Designing a minibinder against Cysteine-rich DPF motif domain-containing protein 1

The binder covered a patch of hydrophobic strand residues, the loops beside them and one face of a helix. This surface belongs to Cysteine-rich DPF motif domain-containing protein 1 from Acanthomorphata, whose sequence here may be a single domain.

Target: MERATSEPCQKTFTCQLCDLSSPFTYYGQKPPNTRAIVLLEECFVTQDPFSPDREKFLVLGSTCSLCNRCVCVGSDCSIFYTKRFCMQCVNKHLQQFPPQIQSELSKKKQNCKSATS

Starting binder, a 93-residue helical design: GRLKFIFESYFHIVIQELIRKDVPLAFEFQNKYQRVMNGASNDDDFKITEEDYDELMDSLDEVEDELGDDLDDDLEELIDGFKEILEKLAEKN

Computed backbone of the complex, before any changes:
């Protein structure tokens, strides 16, 4: 049972494929500290740890447009091809992607399925 | 690891802006990115080849030319950050 406090201290993004877990500071299409950037999807956003003095942001992930799983932007967990697709949905629906990227997605599928221990 | 994720994050911001601004080269850039990421190990020390670095940098230069006046300060700063990350990923140690 959530007892939601008015405090914003428990905003945590968790990738449902790789279990990456990170606090996030914003969810939406217009990240803070930008004037002109508009994302094509609602994303979980956090401060860039490599550039704290520049106050840049990082996109952590978003939801898969097919299954609504929350997935990170890591290349093993999702792709963005006009919309975000988790790698499980990519594998199920590979034939629905354009031929040019099917070859590359097929290679990624092989790496994902490499059940090497 | 962490540098790879930051690279992936920057790419996804940049590509979404290019698609939103209807840049014709956006999908070519994405295909090159996907090829680079497919060839990379997902081990701790993700690195890219000098050839991959040159190809991505050239593609970004073409994208910036296509953007012209649509290249706002926020997007320019993001592309600069992406290029910084590319340089780190292409370093040999």

Every structure and outcome here was computed, with effects judged from predicted interfaces rather than measured. Each round mutated the binder and compared the result with the current lead, initially the starting design.

Round 1. E8I/E77P replaced Glu8 in binder helix 1, which hydrogen-bonded to target Ser75, and Glu77 in helix 4, which touched target Lys56. The design ranked lower. Ile8 lay against target Val73 and Gly74 without those hydrogen bonds, and Pro77 only grazed Lys56. Either the lost bonds or proline's tendency to disrupt helices could have been responsible.

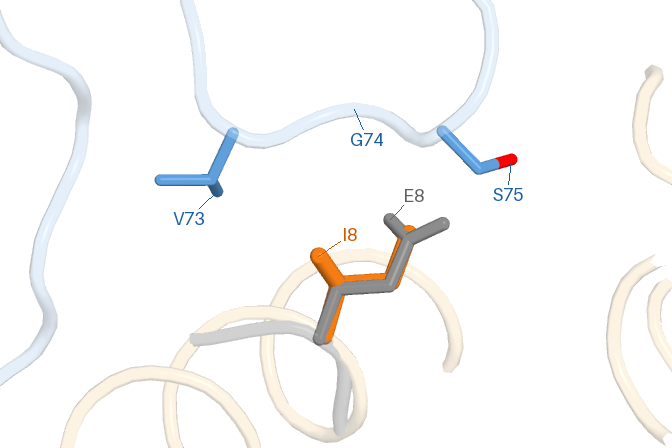
E8I beside target Val73, Gly74 and Ser75, with the old side chain gray, the new one orange and target residues blue. Here and below, any dashes link polar atoms that lie close in one sampled model; the description keeps to bonds found in a majority of the models.

Round 2. N42L/E84R changed a loop asparagine that brushed target Asp76 and a helix 4 glutamate paired with target Arg54. The ranking hardly moved. Neither replacement kept a steady target contact, suggesting that the salt bridge was dispensable.

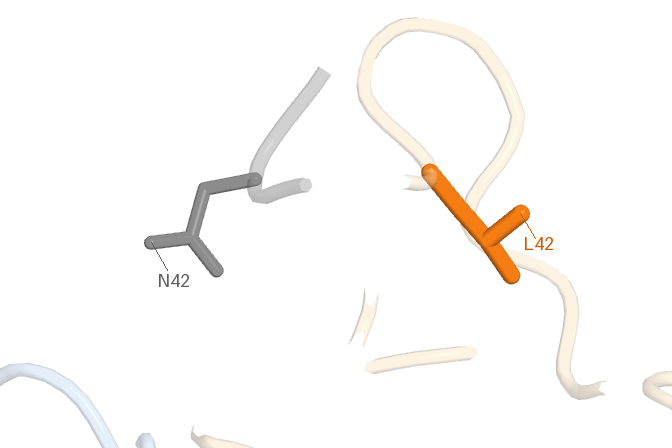
N42L, with the old binder overlaid on the new pose and no target residue near enough to draw.

Round 3. In E17Q/D74E, both original residues touched target Ile37: Glu17 also hydrogen-bonded to the target backbone at Val38, and Asp74 at Arg35 and Ala36. The pair was predicted to strengthen binding and became the current lead. Gln17 preserved the old contacts, while Glu74 added packing against Arg35 and a hydrogen bond to the Ile37 backbone. Its longer reach may have suited this loop, though removing the charge at 17 could also have helped.

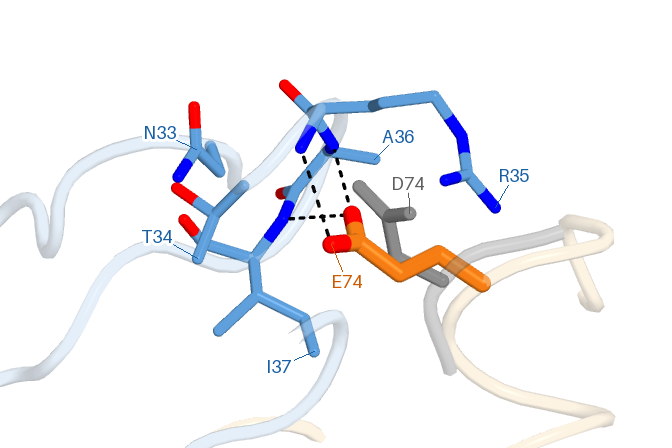
D74E beside target Asn33 through Ile37.

Round 4. H12D/Q30N altered His12, which touched target Val73 and hydrogen-bonded to its backbone, and Gln30 in helix 2, which rested on target Tyr81. This design ranked far higher and took over as the current lead. Asp12 stayed against Val73 and formed a salt bridge with target Arg84, while Asn30 hydrogen-bonded to the target's Phe80 backbone. Binder Ile15 also gained contact with Phe80. Short polar side chains plausibly fitted these partners better, but neither mutation was tested alone.

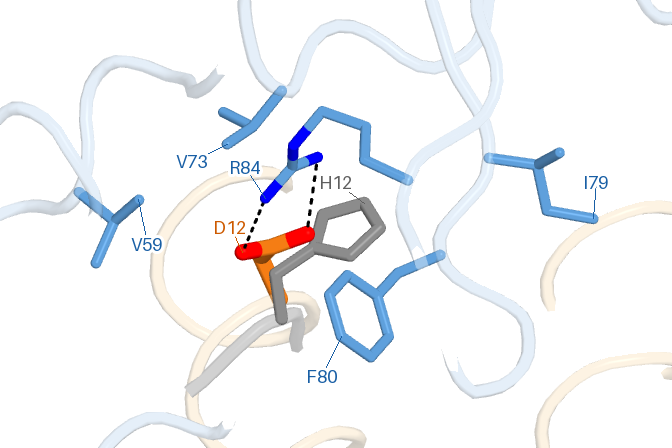
H12D among target Val59, Val73, Ile79, Phe80 and Arg84.

Round 5. K4R/R35E exchanged Lys4, only marginally touching target Asp76, and Arg35, which lay against target Glu104. Predicted binding was essentially unchanged, so the current lead stayed. Arg4 gained a salt bridge to Asp76 and a hydrogen bond to target Ser75, while Glu35 put like charges together at Glu104. The effects may have cancelled, or both may have been small.

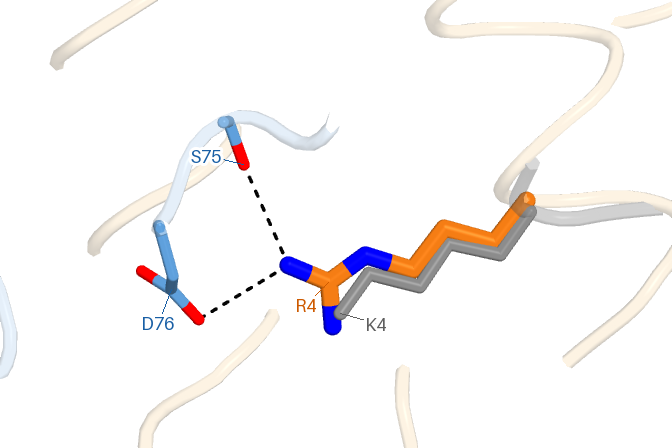
K4R near target Ser75 and Asp76.

Round 6. E8D/D72Y shortened Glu8, which contacted target Val73 through Ser75, and replaced a loop aspartate skimming target Ala36. A lower ranking followed. Asp8 retained the Ser75 hydrogen bonds but lost Val73, and Tyr72 found no steady partner. The shorter acid may have fitted less well.

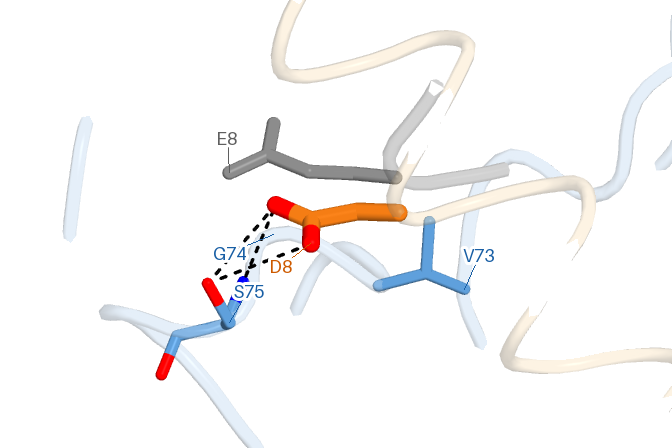
E8D beside target Val73, Gly74 and Ser75.

Round 7. Q16V/I19W changed neighbors on helix 1. Gln16 touched target Leu39, Leu40 and Phe80 and hydrogen-bonded to the Leu40 backbone; Ile19 touched target Leu40, Phe80 and Thr82. The mutations were predicted to weaken binding. Val16 kept the packing, but its side chain could not hydrogen-bond, and Trp19 traded Leu40 for target Tyr81. Losing the polar anchor was one plausible cost.

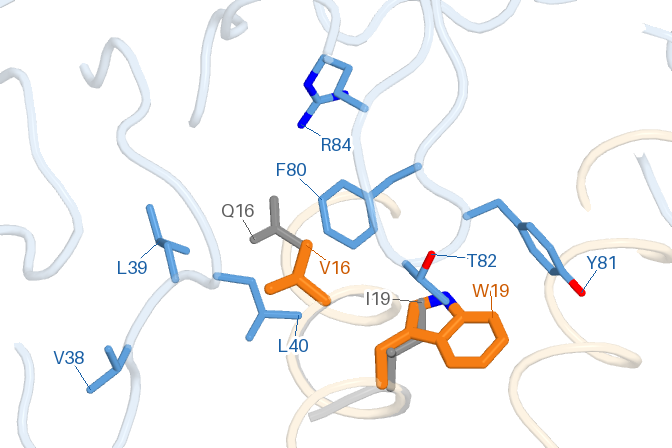
Q16V and I19W near target Leu39, Leu40, Phe80, Tyr81 and Thr82.

Round 8. I19Y/N31M replaced Ile19, against target Leu40, Phe80 and Thr82, and Asn31, against target Ile101. The design ranked about level with the current lead and was not kept. Tyr19 also exchanged Leu40 for Tyr81, and Met31 added target Gln100. An aromatic at 19 thus seemed tolerable, pointing tentatively to Val16 in the previous round.

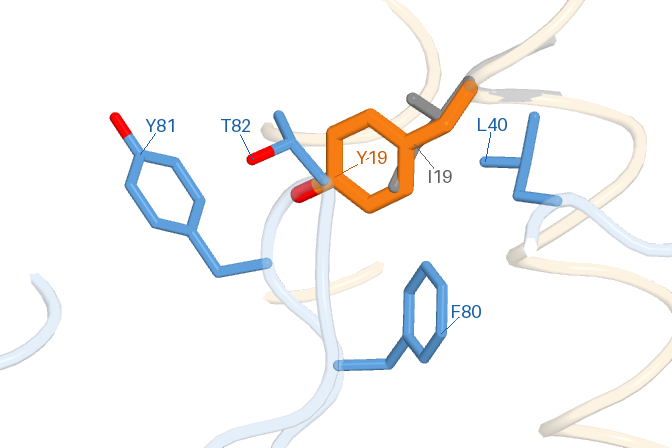
I19Y among target Leu40, Phe80, Tyr81 and Thr82.

Round 9. D12Y/Q16F put aromatics in place of Asp12, the partner of target Arg84, and Gln16, which bonded to the target's Leu40 backbone. Predicted binding weakened. Both rings packed against target Phe80, but the salt bridge and hydrogen bond were gone, and binder Ile15 and Ile19 lost Phe80. Added bulk apparently did not compensate.

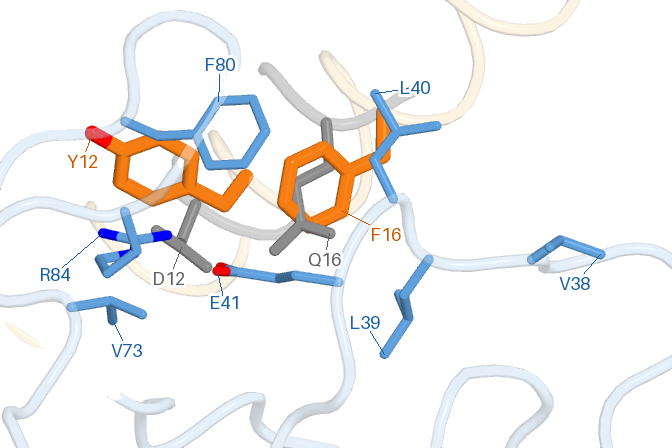
Q16F and D12Y near target Leu39, Leu40, Glu41, Val73, Phe80 and Arg84.

Round 10. N31M/R35E changed the helix 2 residues touching target Ile101 and Glu104, respectively. No clear shift in rank resulted, and the current lead remained. Met31 again reached target Gln100, and Glu35 again sat near the like charge of Glu104. With rounds 5 and 8, this suggested that both positions were permissive.

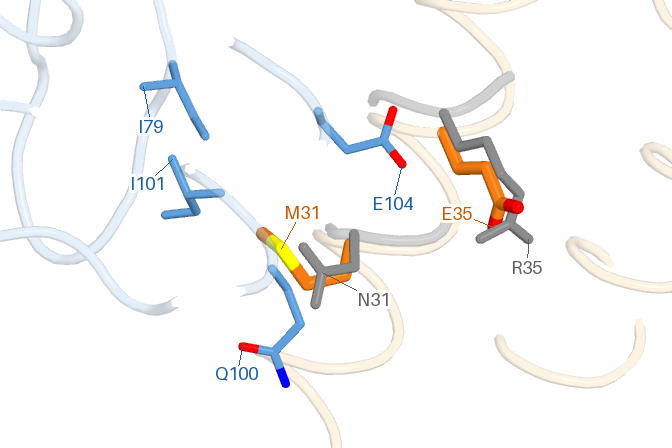
N31M and R35E near target Ile79, Gln100, Ile101 and Glu104.

Round 11. Q16E/Q17M replaced the glutamines hydrogen-bonded to the target backbone at Leu40 and Val38. The variant ranked lower. Glu16 bonded to the backbone of target Leu40 and Glu41 and formed a salt bridge with target Arg84, whereas Met17 touched Val38 without a hydrogen bond. That loss, or placing another acid near binder Asp12, may have outweighed the gains.

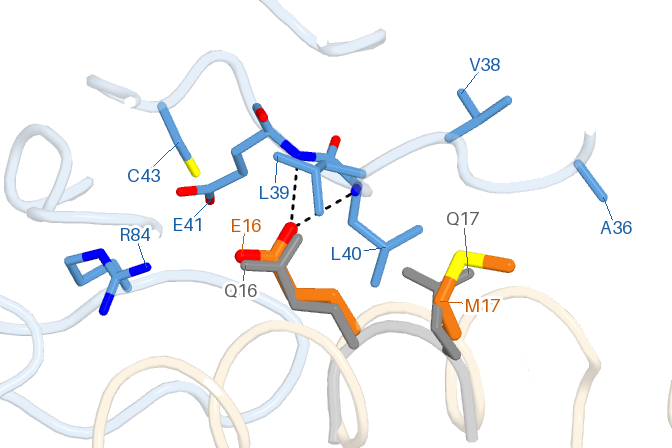
Q16E and Q17M near target Ala36, Val38, Leu39, Leu40, Glu41 and Arg84.

Round 12. D12L/L78M changed Asp12, against target Val73 and Arg84, and Leu78 in helix 4, which scarcely reached target Ile37. Binding was predicted to weaken sharply. Leu12 packed against target Val59, Val73, Phe80 and Arg84, and Met78 settled on Ile37. The likeliest explanation was that Arg84 now faced a hydrocarbon side chain instead of a countercharge, though Met78 could not be excluded.

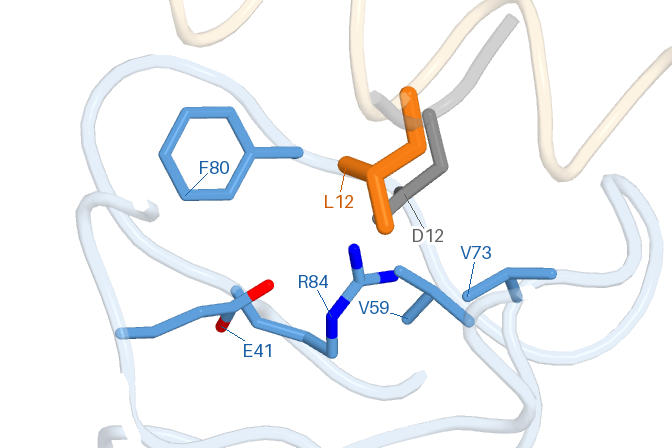
D12L among target Glu41, Val59, Val73, Phe80 and Arg84.

Round 13. I13E/R20H replaced Ile13, seated on target Phe57 and Val59, and Arg20, which hydrogen-bonded to the target backbone at Ala36 and Val38. The pair ranked below the current lead. Glu13 lost Val59, and His20 kept only packing against target Leu40. A charge on a hydrophobic patch and the missing hydrogen bonds were both credible causes.

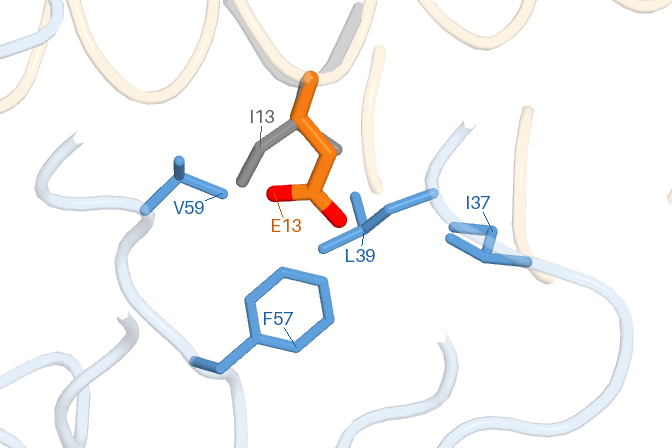
I13E near target Ile37, Leu39, Phe57 and Val59.

Round 14. I13V/Q17Y trimmed Ile13, on target Phe57 and Val59, and enlarged Gln17, which bonded to the target's Val38 backbone. The prediction was for weaker binding. Val13 kept both partners and added target Ile37, while Tyr17 touched Ile37 but lost the hydrogen bond. As in round 11, position 17 was a reasonable suspect.

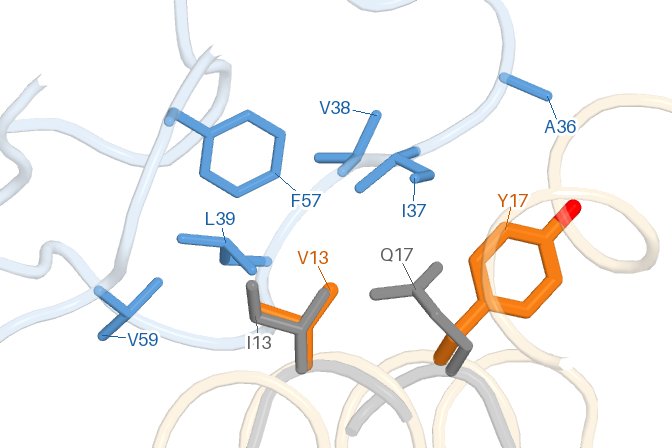
I13V and Q17Y near target Ala36 through Leu39, Phe57 and Val59.

Round 15. E8D/Q17K altered the residues hydrogen-bonded to target Ser75 and Val38, respectively. The design ranked far lower. Asp8 kept its bond to the Ser75 backbone but lost the one to its side chain, and Lys17 merely grazed target Ala36 and Ile37. Loosening both anchors together may explain the large drop.

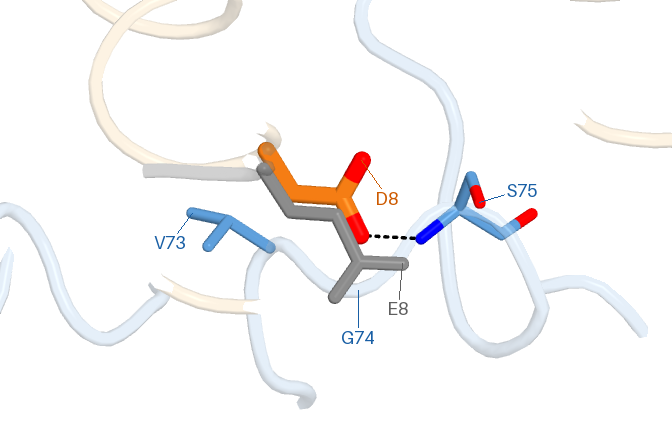
E8D near target Val73, Gly74 and Ser75.

Round 16. E8Q/Y33A neutralized Glu8, on target Val73 through Ser75, and removed a helix 2 tyrosine that brushed Ser75. Predicted binding fell steeply. Gln8 still hydrogen-bonded to the Ser75 side chain but lost its backbone and Val73; Ala33 had no steady target contact. Glutamine cannot fully mimic a carboxylate as an acceptor, though Tyr33 might also have supported the binder's fold.

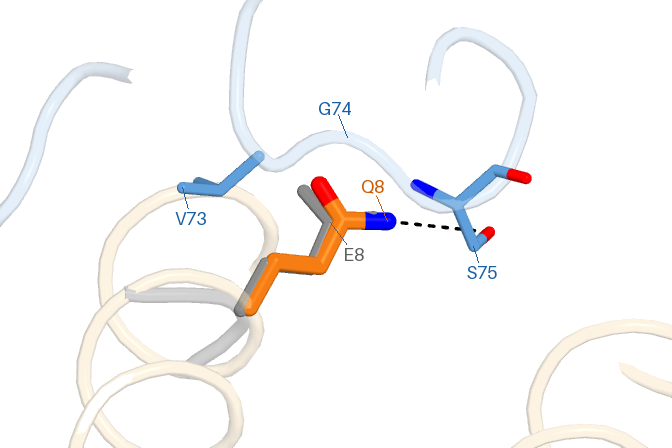
E8Q beside target Val73, Gly74 and Ser75.

Round 17. E8D/D73E shortened Glu8, bonded to target Ser75, and lengthened Asp73, at the fringe of target Arg35. The result ranked lower. Asp8 preserved the glutamate's contacts and Glu73 remained marginal, so their contacts did not explain the decline.

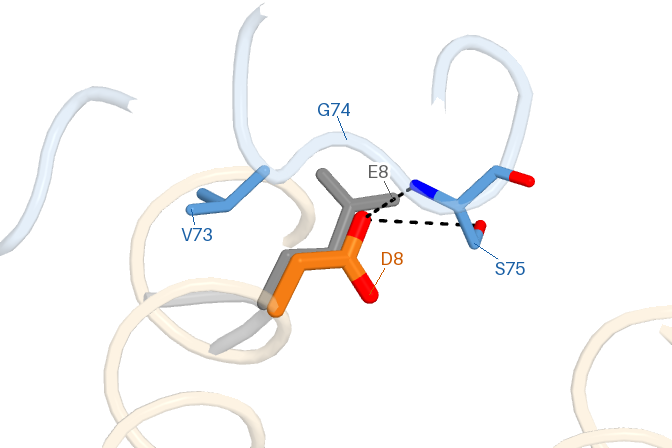
E8D next to target Val73, Gly74 and Ser75.

The best design came from round 4 and carried H12D/E17Q/Q30N/D74E. It ranked far higher than the start, with a confidently predicted interface.

Final binder: GRLKFIFESYFDIVIQQLIRKDVPLAFEFNNKYQRVMNGASNDDDFKITEEDYDELMDSLDEVEDELGDDLDDELEELIDGFKEILEKLAEKN

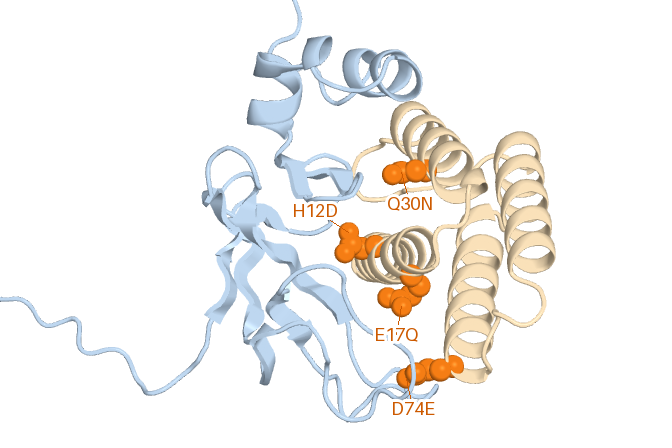
The final complex, with the target pale blue, the binder pale orange and side chains differing from the start as orange spheres.

For this target, the predictions favored hydrophobic packing combined with well-placed polar groups, chiefly along binder helix 1. Binder Phe5, never varied, and Ile13 covered hydrophobic strand and loop residues, while Ile15 and Ile19 met target Phe80. The preferred polar residues were Glu8 for target Ser75, Asp12 for target Arg84 and Asn30 for the target's Phe80 backbone. Binder Gln16, Gln17, Arg20 and Glu74 supplied hydrogen bonds along the target backbone from Arg35 to Leu40.

Because mutations came in pairs, these individual preferences remain inferences. The predictions argued against shortening or neutralizing binder Glu8, placing hydrophobic residues at 12 or 16, charging position 13, or giving up the hydrogen bonds from 17 and 20. Binder positions 4, 31, 35, 42 and 84 appeared tolerant, but the changes tried there brought no predicted gain.